The target is an SRPBCC domain-containing protein from Ornithinimicrobiaceae.

Target sequence: MPVAAPPGGPIVTTNHTPVDDFTELVVHQQVAAPIADVWAAWTTVEGLVRWWWPHWPDTIYEMEAISGGRWSARSEEGQTGVEGEVVSVDEPHVLELTWRWDSEDSEDAVRVELAEIDGGTSVTVRHRTPSSGQDDYRQGWEFVLGNLQAALEAEAGAEAAT

Starting nanobody, numbered sequentially along the chain: EVQLAESGGGLVEPGGSLRLSCAASGRTISGLVMGWGRQAPGKQRELVATIYVNGITKYVDSVKGRFTISRDNAKNTVYLQMNSLKPEDTAVYYCNAVLPGRRFTVEDSWGQGTQVTVSS

Computed backbone of the complex, before any changes:
């Protein structure tokens, strides 16, 4: 005889049943710049302005790089916005964020890892998201990280030339 | 939406030079990442030169030092100066624009291409 639903069983099972698949996307980028400069590019509004969405110059940024702080990027021209909470900060190596698009209910997790390497900084982005849309995130991260590399290496080149 | 029209291809001897132009219309290219790709017969298209919003350029190793990408935002035009051309540079060359969209999407837009033939 199958066991009838015990008094506590249905509550526990409904609360423990996940309904979404999650995957982790990992994207790597090397930047020929000191780790402190790469860290500042991620953790300040002045940094983000240079590389996140330069194609939408109207973008408003928030970045409180402390545990419990807020971050966001929002553009009226792009009709898009993303926001979240800074979960943890281990300067200059780790920034952990939550991530939610304005029009969506799902919340992603993003971990940025910086490490010194010969000639610069290694950037690793780990983005945990529901499985749908993963190809868009890879393309998006590759795009903005390319902007990051270009912006910081231009500053290094300009300083060397003076 | 952006339309890209390449010109300046042709037949050239090894060691020669060509300058390709890409006229953009439909939107301004200031604020876009622009580039040039090429596709030789039987090969996949490869991006060979990129120019970023702040004017920084990047090249694949096989063209570094010989090719120069540049942009003129006032004319809405991108250029590729190709010097010291080699037979292995023979390909259809395509202008590229990277168009970011909503939700972190990225779309490449490509022109129709212009043939470059280095005979030898």
């Amino acid at each position: 005889m199958p066991v009838a639903a015990p008094p506590g069983g249905p509550i526990v099972t409904t609360n423990h049943t996940p309904v979404d698949d999650f995957t982790e996307l990992v994207v790597h980028q090397q930047v020929a710049a000191p780790i402190a400069d790469v860290w500042a590019a991620w953790t300040t509004v002045e940094g983000l302005v240079r590389w996140w969405w330069p194609h939408w110059p109207d973008t408003i940024y928030e970045m409180e790089a402390i545990s419990g702080g807020r971050w966001s990027a929002r553009s009226e021209e792009g009709q898009t916005g993303v926001e979240g909470e800074v979960v943890s900060v281990d300067e200059p190596h780790v920034l952990e964020l939550t991530w939610r698009w304005d029009s969506e209910d799902s919340e992603d997790a993003v971990r940025v890892e910086l490490a010194e390497i010969d000639g610069g900084t290694s950037v690793t982005v780990r983005h945990r998201t529901p499985s749908s849309g993963q190809d868009d995130y890879r393309q998006g991260w590759e795009f903005v990280l390319g902007n990051l590399q270009a912006a910081l290496e231009a500053e290094a080149g300009a300083e060397a030339a003076t | 939406e952006v339309q890209l029209a390449e010109s300046g291809g042709g037949l050239v001897e090894p060691g020669g030079s060509l300058r390709l132009s890409c006229a953009a219309s439909g939107r301004t290219i200031s604020g876009l990442v622009m580039g040039w790709g090429r596709q030789a017969p039987g090969k996949q298209r490869e991006l060979v030169a990129t120019i970023y919003v702040n004017g920084i350029t990047k090249y694949v190793d096989s063209v570094k030092g010989r090719f120069t990408i540049s942009r003129d935002n006032a004319k809405n035009t991108v250029y590729l100066q190709m010097n010291s051309l080699k037979p292995e540079d023979t390909a259809v060359y395509y202008c590229n624009a990277v168009l970011p969209g909503r939700r972190f999407t990225v779309e490449d837009s490509w022109g129709q291409g212009t043939q470059v033939t280095v005979s030898s």

Every structure and binding effect described here was predicted by computation, not measured.

Round 1 put V98G and P100L into the nanobody's CDR3, and the pair was predicted to be damaging. V98 had rested against F143 on a target helix, while P100 touched both F143 and the target's loop residue H55. The variant could not be placed reliably. Losing a side chain and a rigid proline together may have loosened CDR3, though neither swap could be blamed individually.

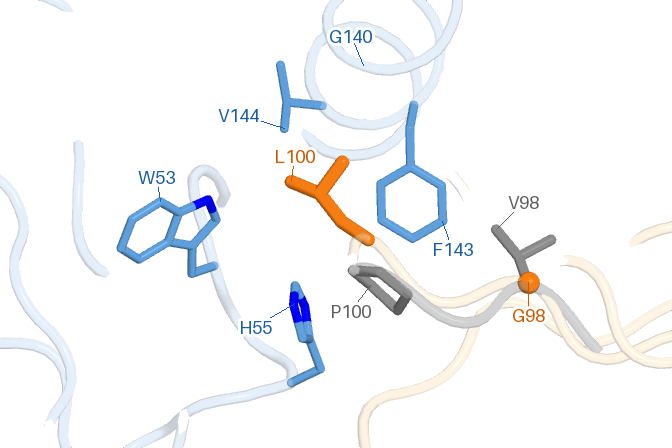
V98G and P100L near target H55 and F143, with old side chains in gray, new ones in orange and target residues in blue. In every panel, a dashed line is a polar contact in that particular model; the discussion ignores those that don't recur across predictions.

Round 2 changed CDR1 with G31T and V33R, which made the nanobody more likely to bind, by the model. G31 had only grazed target H55, whereas threonine hydrogen-bonded to its backbone and lay against H55 and P57. R33 kept valine's contact with target F143 and added hydrogen bonds to the F143 backbone and N147. Arginine probably suited this spot because its long stem can cover a ring while its tip reaches polar groups. Both swaps were carried forward.

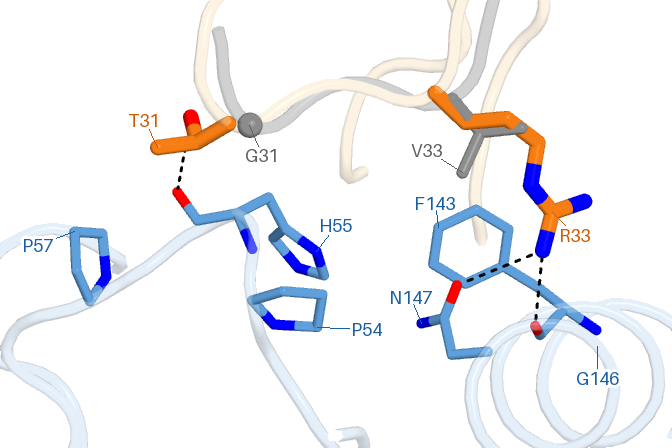
G31T and V33R with target H55, P57, F143 and N147.

In round 3, L32H in CDR1 and N54L in CDR2 were predicted to be highly damaging relative to the best design so far. L32 had been at the fringe of target H55, and N54 had skimmed the target's A150, A151 and A154. The variant had no dependable placement, and such marginal contacts did not explain so large a loss.

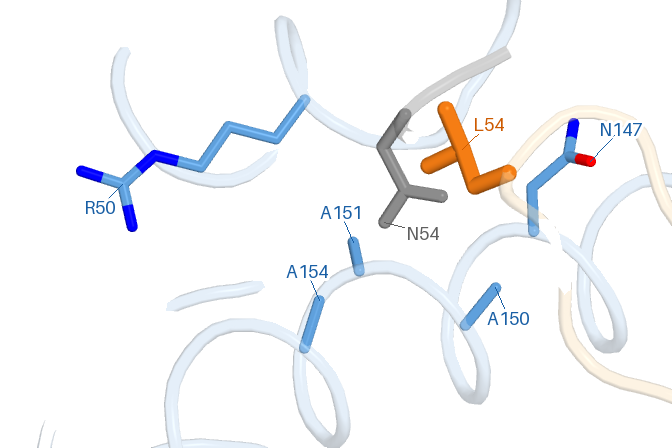
N54L beside target N147, A150, A151 and A154.

Round 4 tried R27S in CDR1 and V106T in CDR3, leaving the design less likely to bind, by the model. S27 lost arginine's faint contact with target H55. T106 still met target Q139 and F143, but valine's backbone hydrogen bond to Q139 was gone, as were binder T31's bond to H55 and contact with P57. Those losses apparently outweighed new contacts with target G146 and Q79.

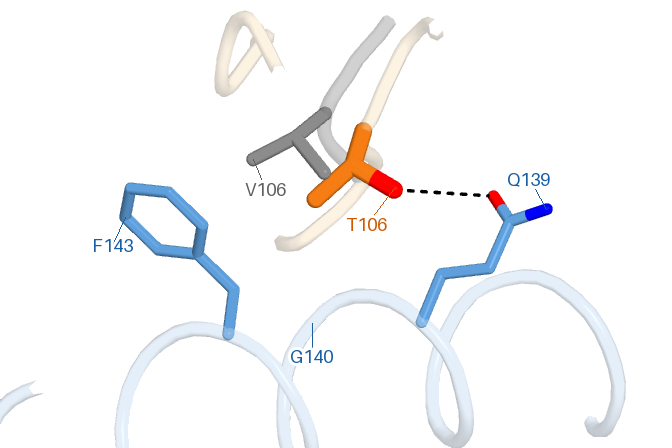
V106T next to target Q139, G140 and F143.

Round 5 paired L32F with the CDR3 swap T105M, and the prediction was that they were damaging. F32 found no lasting partner on the target, and methionine hardly reached target D136, where threonine had sat snugly. A long, greasy side chain may be a poor neighbour for that acid. Binder T31 also lost its hydrogen bond to H55 and its contact with P57 again.

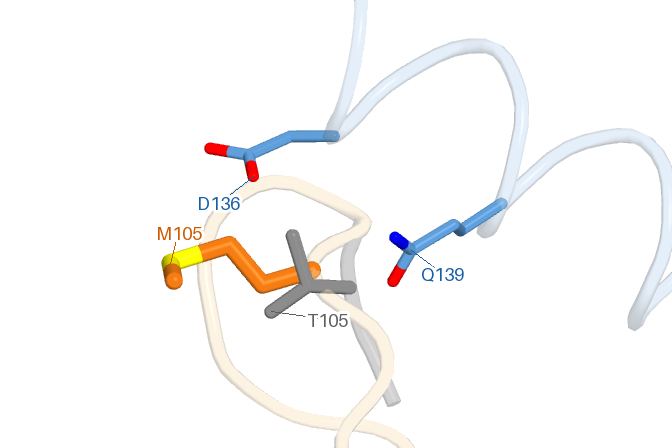
T105M with target D136 and Q139.

With L32V and F104T, round 6 produced a design far less likely to bind, by the model. Binder F104, in CDR3, had filled a largely aromatic pocket formed by the target's W52, W99, W101, Y137, G140, W141 and V144. No trustworthy pose emerged for the variant. A small, polar threonine would leave much of that pocket empty, which seemed a likelier cause than trimming the peripheral L32.

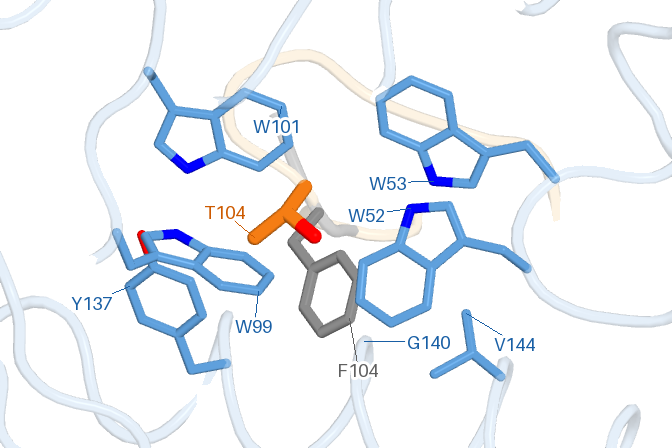
F104T among target W52, W99, W101, Y137 and V144.

Round 7 introduced F104Y and V106S, a combination predicted to be severely damaging. The model could not settle on a complex. Tyrosine kept the ring but may have brought a hydroxyl into a pocket with no room or partner for it. Serine meanwhile offered less nonpolar surface to target Q139 and F143 than valine had, so either swap could have contributed.

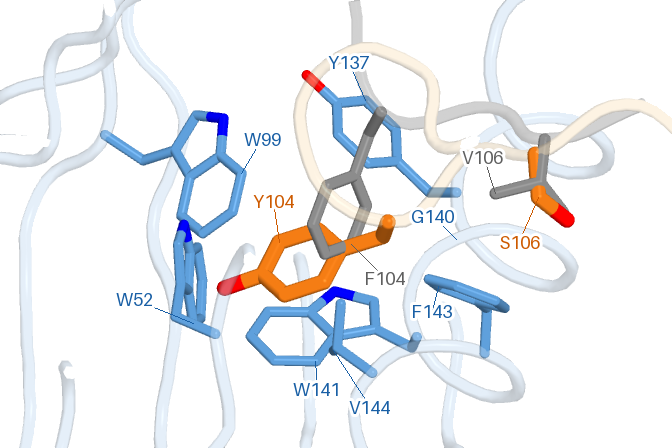
F104Y and V106S laid onto the earlier design's pose, with target W52, W99, Y137, W141 and F143.

R33K and P100A came in round 8 and were predicted to be very damaging. Lysine stayed against target F143 but made neither of arginine's hydrogen bonds, suggesting that positive charge could not substitute for the broad guanidinium group. A100 touched target H55 and F143, where proline had by then been touching H55 and W56. Binder T31's hydrogen bond to H55 disappeared as well.

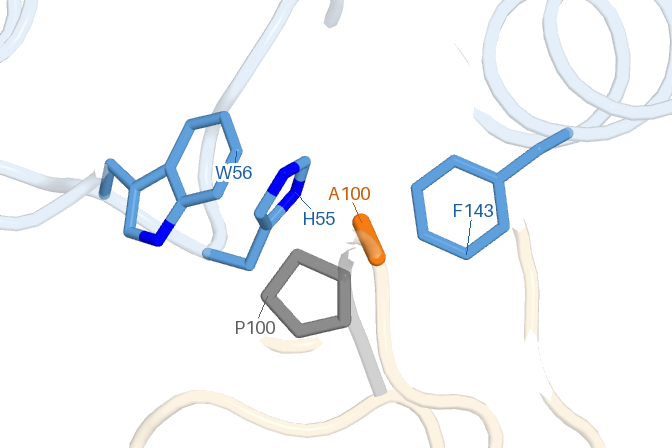
P100A near target H55, W56 and F143.

Round 9 combined R33G with R103W in CDR3, and by the model the result was much less likely to bind. Glycine removed the side chain that had gripped target F143 and N147. R103 had lain along target W101, formed a salt bridge with target E104 and hydrogen-bonded to Y137, and a neutral tryptophan could not replace that charge pairing. With both arginines gone, the pose was too uncertain to interpret.

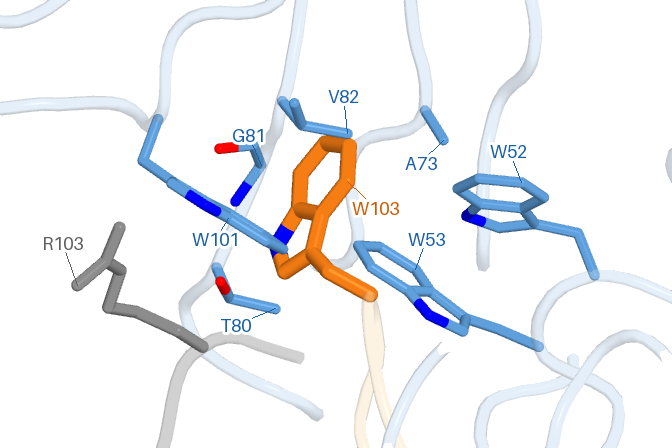
R103W laid onto the earlier design's pose, with target W52, W53, T80 and W101.

For round 10 the swaps were T31E and R33K, together predicted to be strongly damaging. Glutamate merely brushed target H55, giving up threonine's hydrogen bond and its contact with P57. K33 again kept the F143 contact without the hydrogen bonds to F143 and N147. That repeated pattern suggested arginine's tip mattered, although lysine was never tried alone.

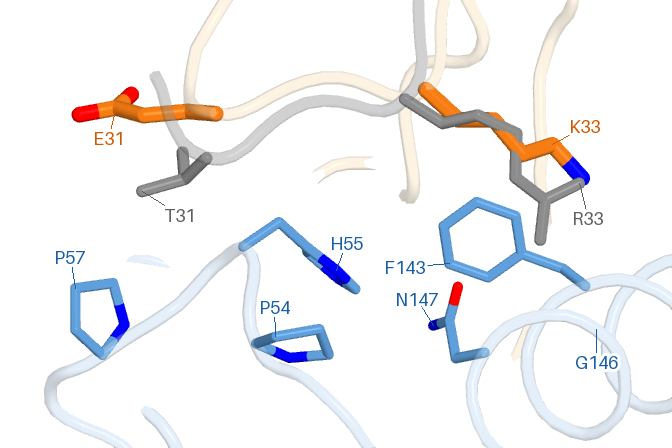
T31E and R33K with target H55, P57, F143 and N147.

Round 11 made Y52W in CDR2 along with F104L, and the predicted damage was large. Binder Y52 had leaned on target A150, and F104 had occupied the aromatic pocket. The variant lacked a credible pose. Leucine is hydrophobic but has no flat ring to lay against tryptophans, and the bulkier residue at binder position 52 may also have crowded the target helix.

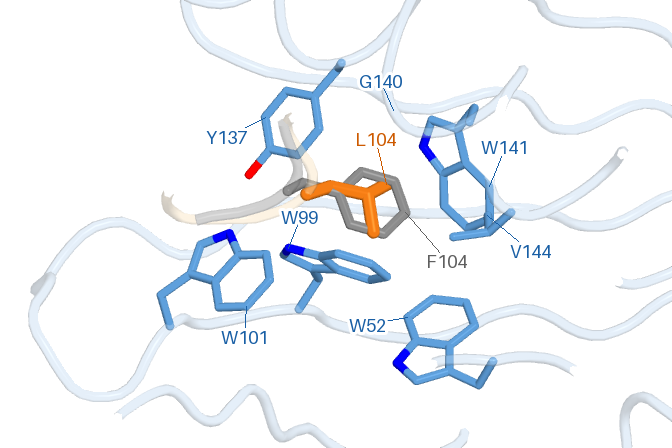
F104L among target W52, W99, W101, Y137 and W141.

Round 12 tested V98K with P100L, which proved advantageous in the prediction. K98 maintained the contact with target F143, presumably through its hydrocarbon stem. L100 touched target H55 and F143, and its backbone hydrogen-bonded to H55. Leucine has a backbone NH that proline lacks, which may have allowed this. Binder Y52 and N54 gained contacts with target G146 and A150, while T31 lost its H55 bond and P57 contact, and V53 left target P54.

Because P100L had also been in round 1, glycine at 98 now looked the likelier problem there, though CDR1 had changed in between. K98 and L100 both joined the best design so far.

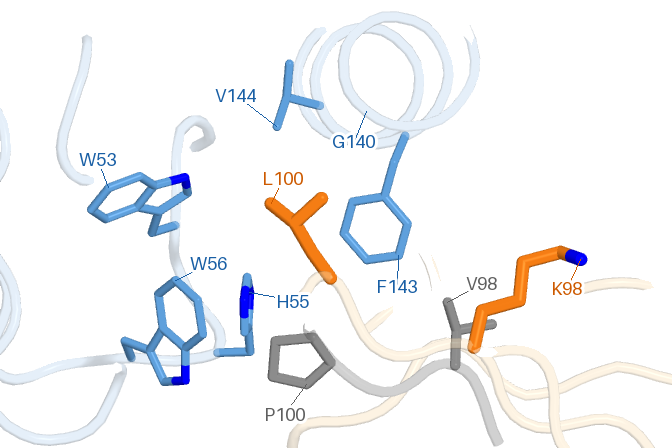
V98K and P100L near target H55, W56 and F143.

In round 13, R33A and the CDR2 swap K58N made binding far less likely, by the model. Neither shorter side chain kept a consistent hold on the target, so the contacts of R33 with F143 and N147 and of K58 with Q149 were lost. Hydrogen bonds from binder N54 to A150 and from L100 to H55 also went, hinting at a wider loosening.

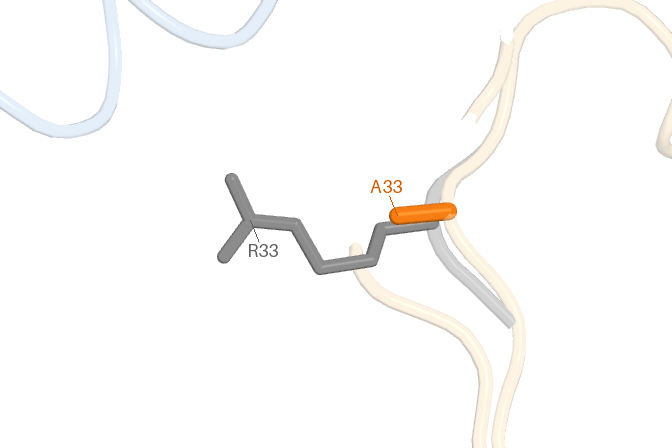
R33A with the old binder laid onto the new pose, where no target residue is close enough to be drawn.

Round 14 brought T31N and V106S, and the pair was predicted to be damaging. Asparagine touched target H55 as threonine had. Serine retained target Q139 but lost F143, the clearest local cost. New hydrogen bonds from binder R27 to H55 and from the F104 backbone to Q139 did not compensate. Together with V106T, this suggested a preference for a nonpolar side chain at 106.

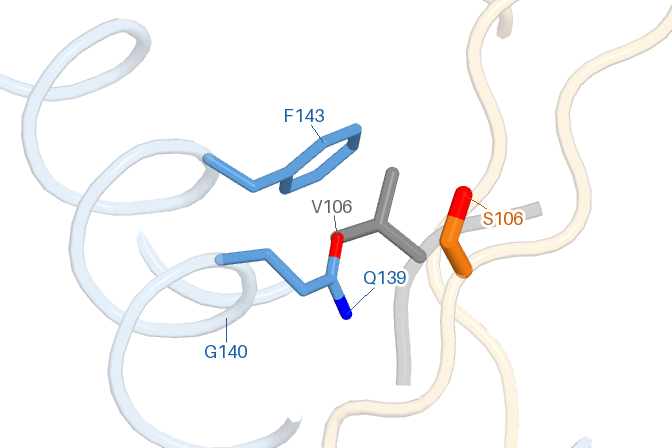
V106S beside target Q139, G140 and F143.

T31Q and R103T, in round 15, left the nanobody much less likely to bind, by the model. The variant's position on the target was unresolved. T31 had been touching only target H55, whereas R103 had engaged target W101, E104 and Y137. A short, uncharged threonine could hardly supply that reach or the salt bridge, making R103T the more probable culprit.

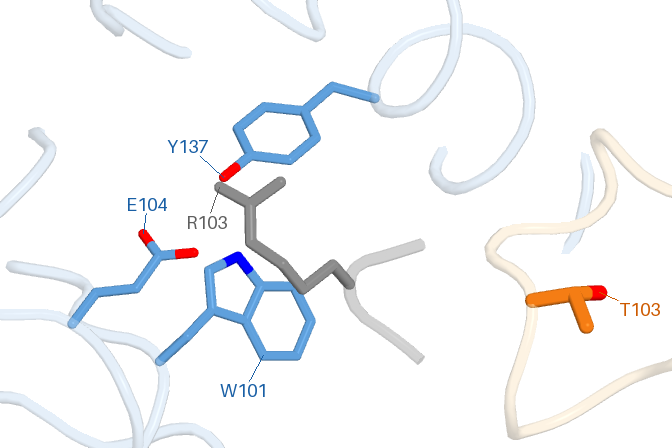
R103T laid onto the earlier design's pose, with target W101, E104 and Y137.

Round 16 joined K58R to F104G, with a heavily damaging predicted effect. R58 kept the contact with target Q149 and added a salt bridge to E153. G104 preserved the backbone hydrogen bond to target G140 but lost all of phenylalanine's packing in the pocket. A surface salt bridge apparently could not pay for that cavity.

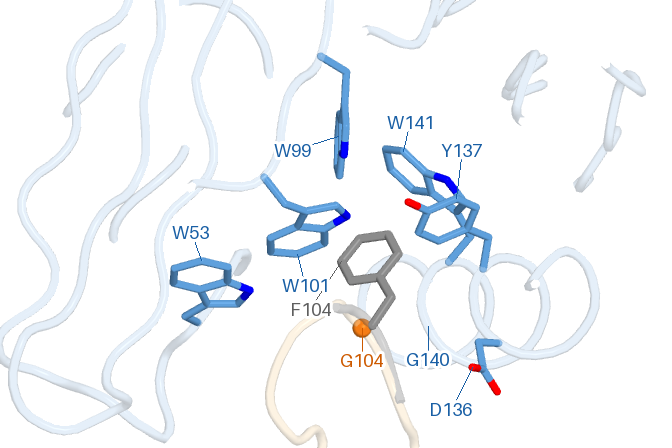
F104G with target W99, W101, Y137, G140 and W141.

Round 17 made the CDR3 swaps L99F and R102E, which were predicted to be highly advantageous. Binder F99 extended leucine's contact with target H55 to W56, plausibly because a ring fits well against those aromatic side chains. E102 stayed against target T80 but lost arginine's hydrogen bond to the Q79 backbone, so its contacts did not explain the gain.

Elsewhere, binder V53 settled against target P54 and H55, while N54 let go of A150 and R103 lost its bond to Y137. The shares of the two swaps could not be separated, and both were kept.

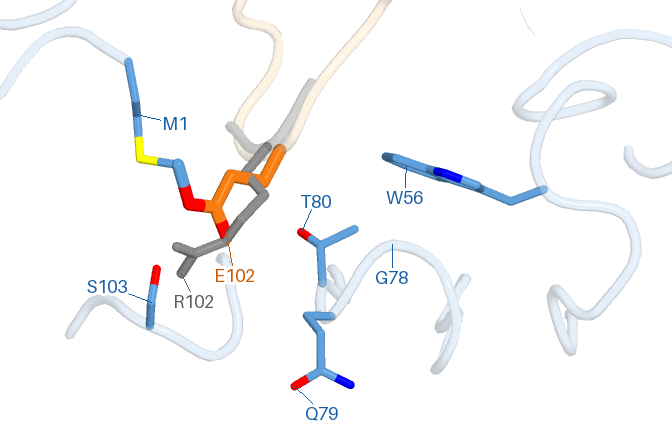
R102E near target W56, Q79, T80 and S103.

In round 18, N54V and F104N gave a design less likely to bind, by the model, than the best so far. V54 gained contacts with target P54 and A150, where asparagine had only grazed A151. N104 hydrogen-bonded to target W53 and touched W101 but gave up the rest of the pocket. The binder's R103 also gained a backbone bond to target T80. These additions may have cushioned the loss of the ring.

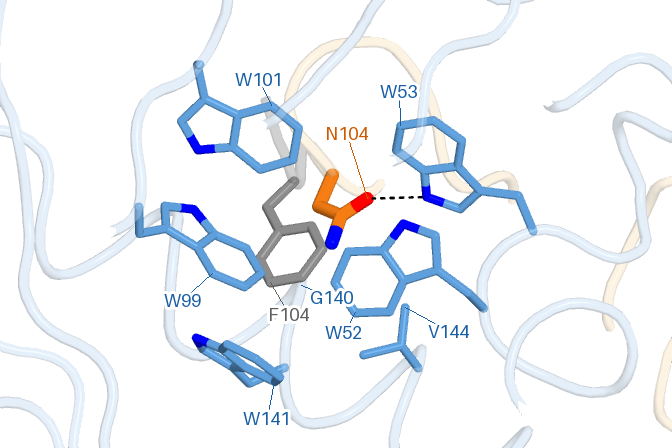
F104N among target W52, W53, W99, W101 and W141.

The best design overall came from round 17. It carried G31T, V33R, V98K, L99F, P100L and R102E, had a confidently predicted interface, and was far more likely to bind than the starting nanobody, by the model.

Final sequence: EVQLAESGGGLVEPGGSLRLSCAASGRTISTLRMGWGRQAPGKQRELVATIYVNGITKYVDSVKGRFTISRDNAKNTVYLQMNSLKPEDTAVYYCNAKFLGERFTVEDSWGQGTQVTVSS

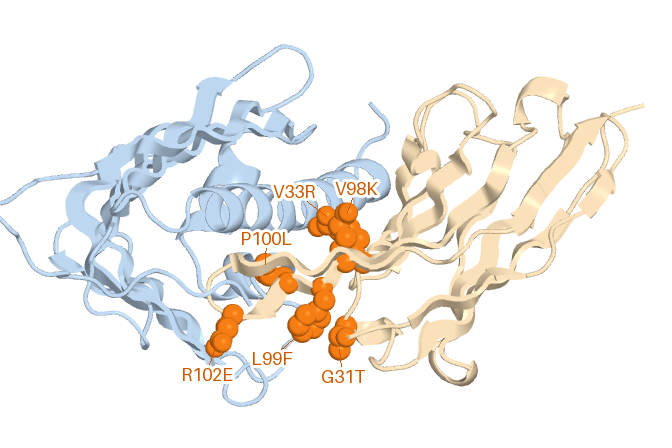
The whole final complex, with the target in pale blue, the binder in pale orange and side chains that differ from the start as orange spheres.

For this target, the predictions favor phenylalanine at binder position 104, filling the pocket lined by the target's W52, W99, W101, Y137 and W141. They favor arginine at 103 to cover target W101 and pair with E104, and arginine at 33 to hydrogen-bond to the F143 backbone and N147. Every variant that replaced one of these three fared worse, although each also carried a second swap.

Around those anchors, the model favored hydrocarbon against target F143, supplied by binder K98, L100 and V106. The target loop from P54 to W56 was best served by nonpolar and aromatic side chains, namely binder V53, F99 and L100, with a backbone hydrogen bond from L100 to H55. Binder Y52 and I56 covered the helix around target A150, and K58 paired with target E153. T31 and E102 arrived in advantageous pairs, but their own value stayed uncertain.

The predictions argue against replacing the ring at 104, even with tyrosine or leucine, and against treating lysine as equivalent to arginine at 33. They also disfavor removing the charge at 103, putting a small polar residue at 106 or glycine at 98, and, more tentatively, changing L32.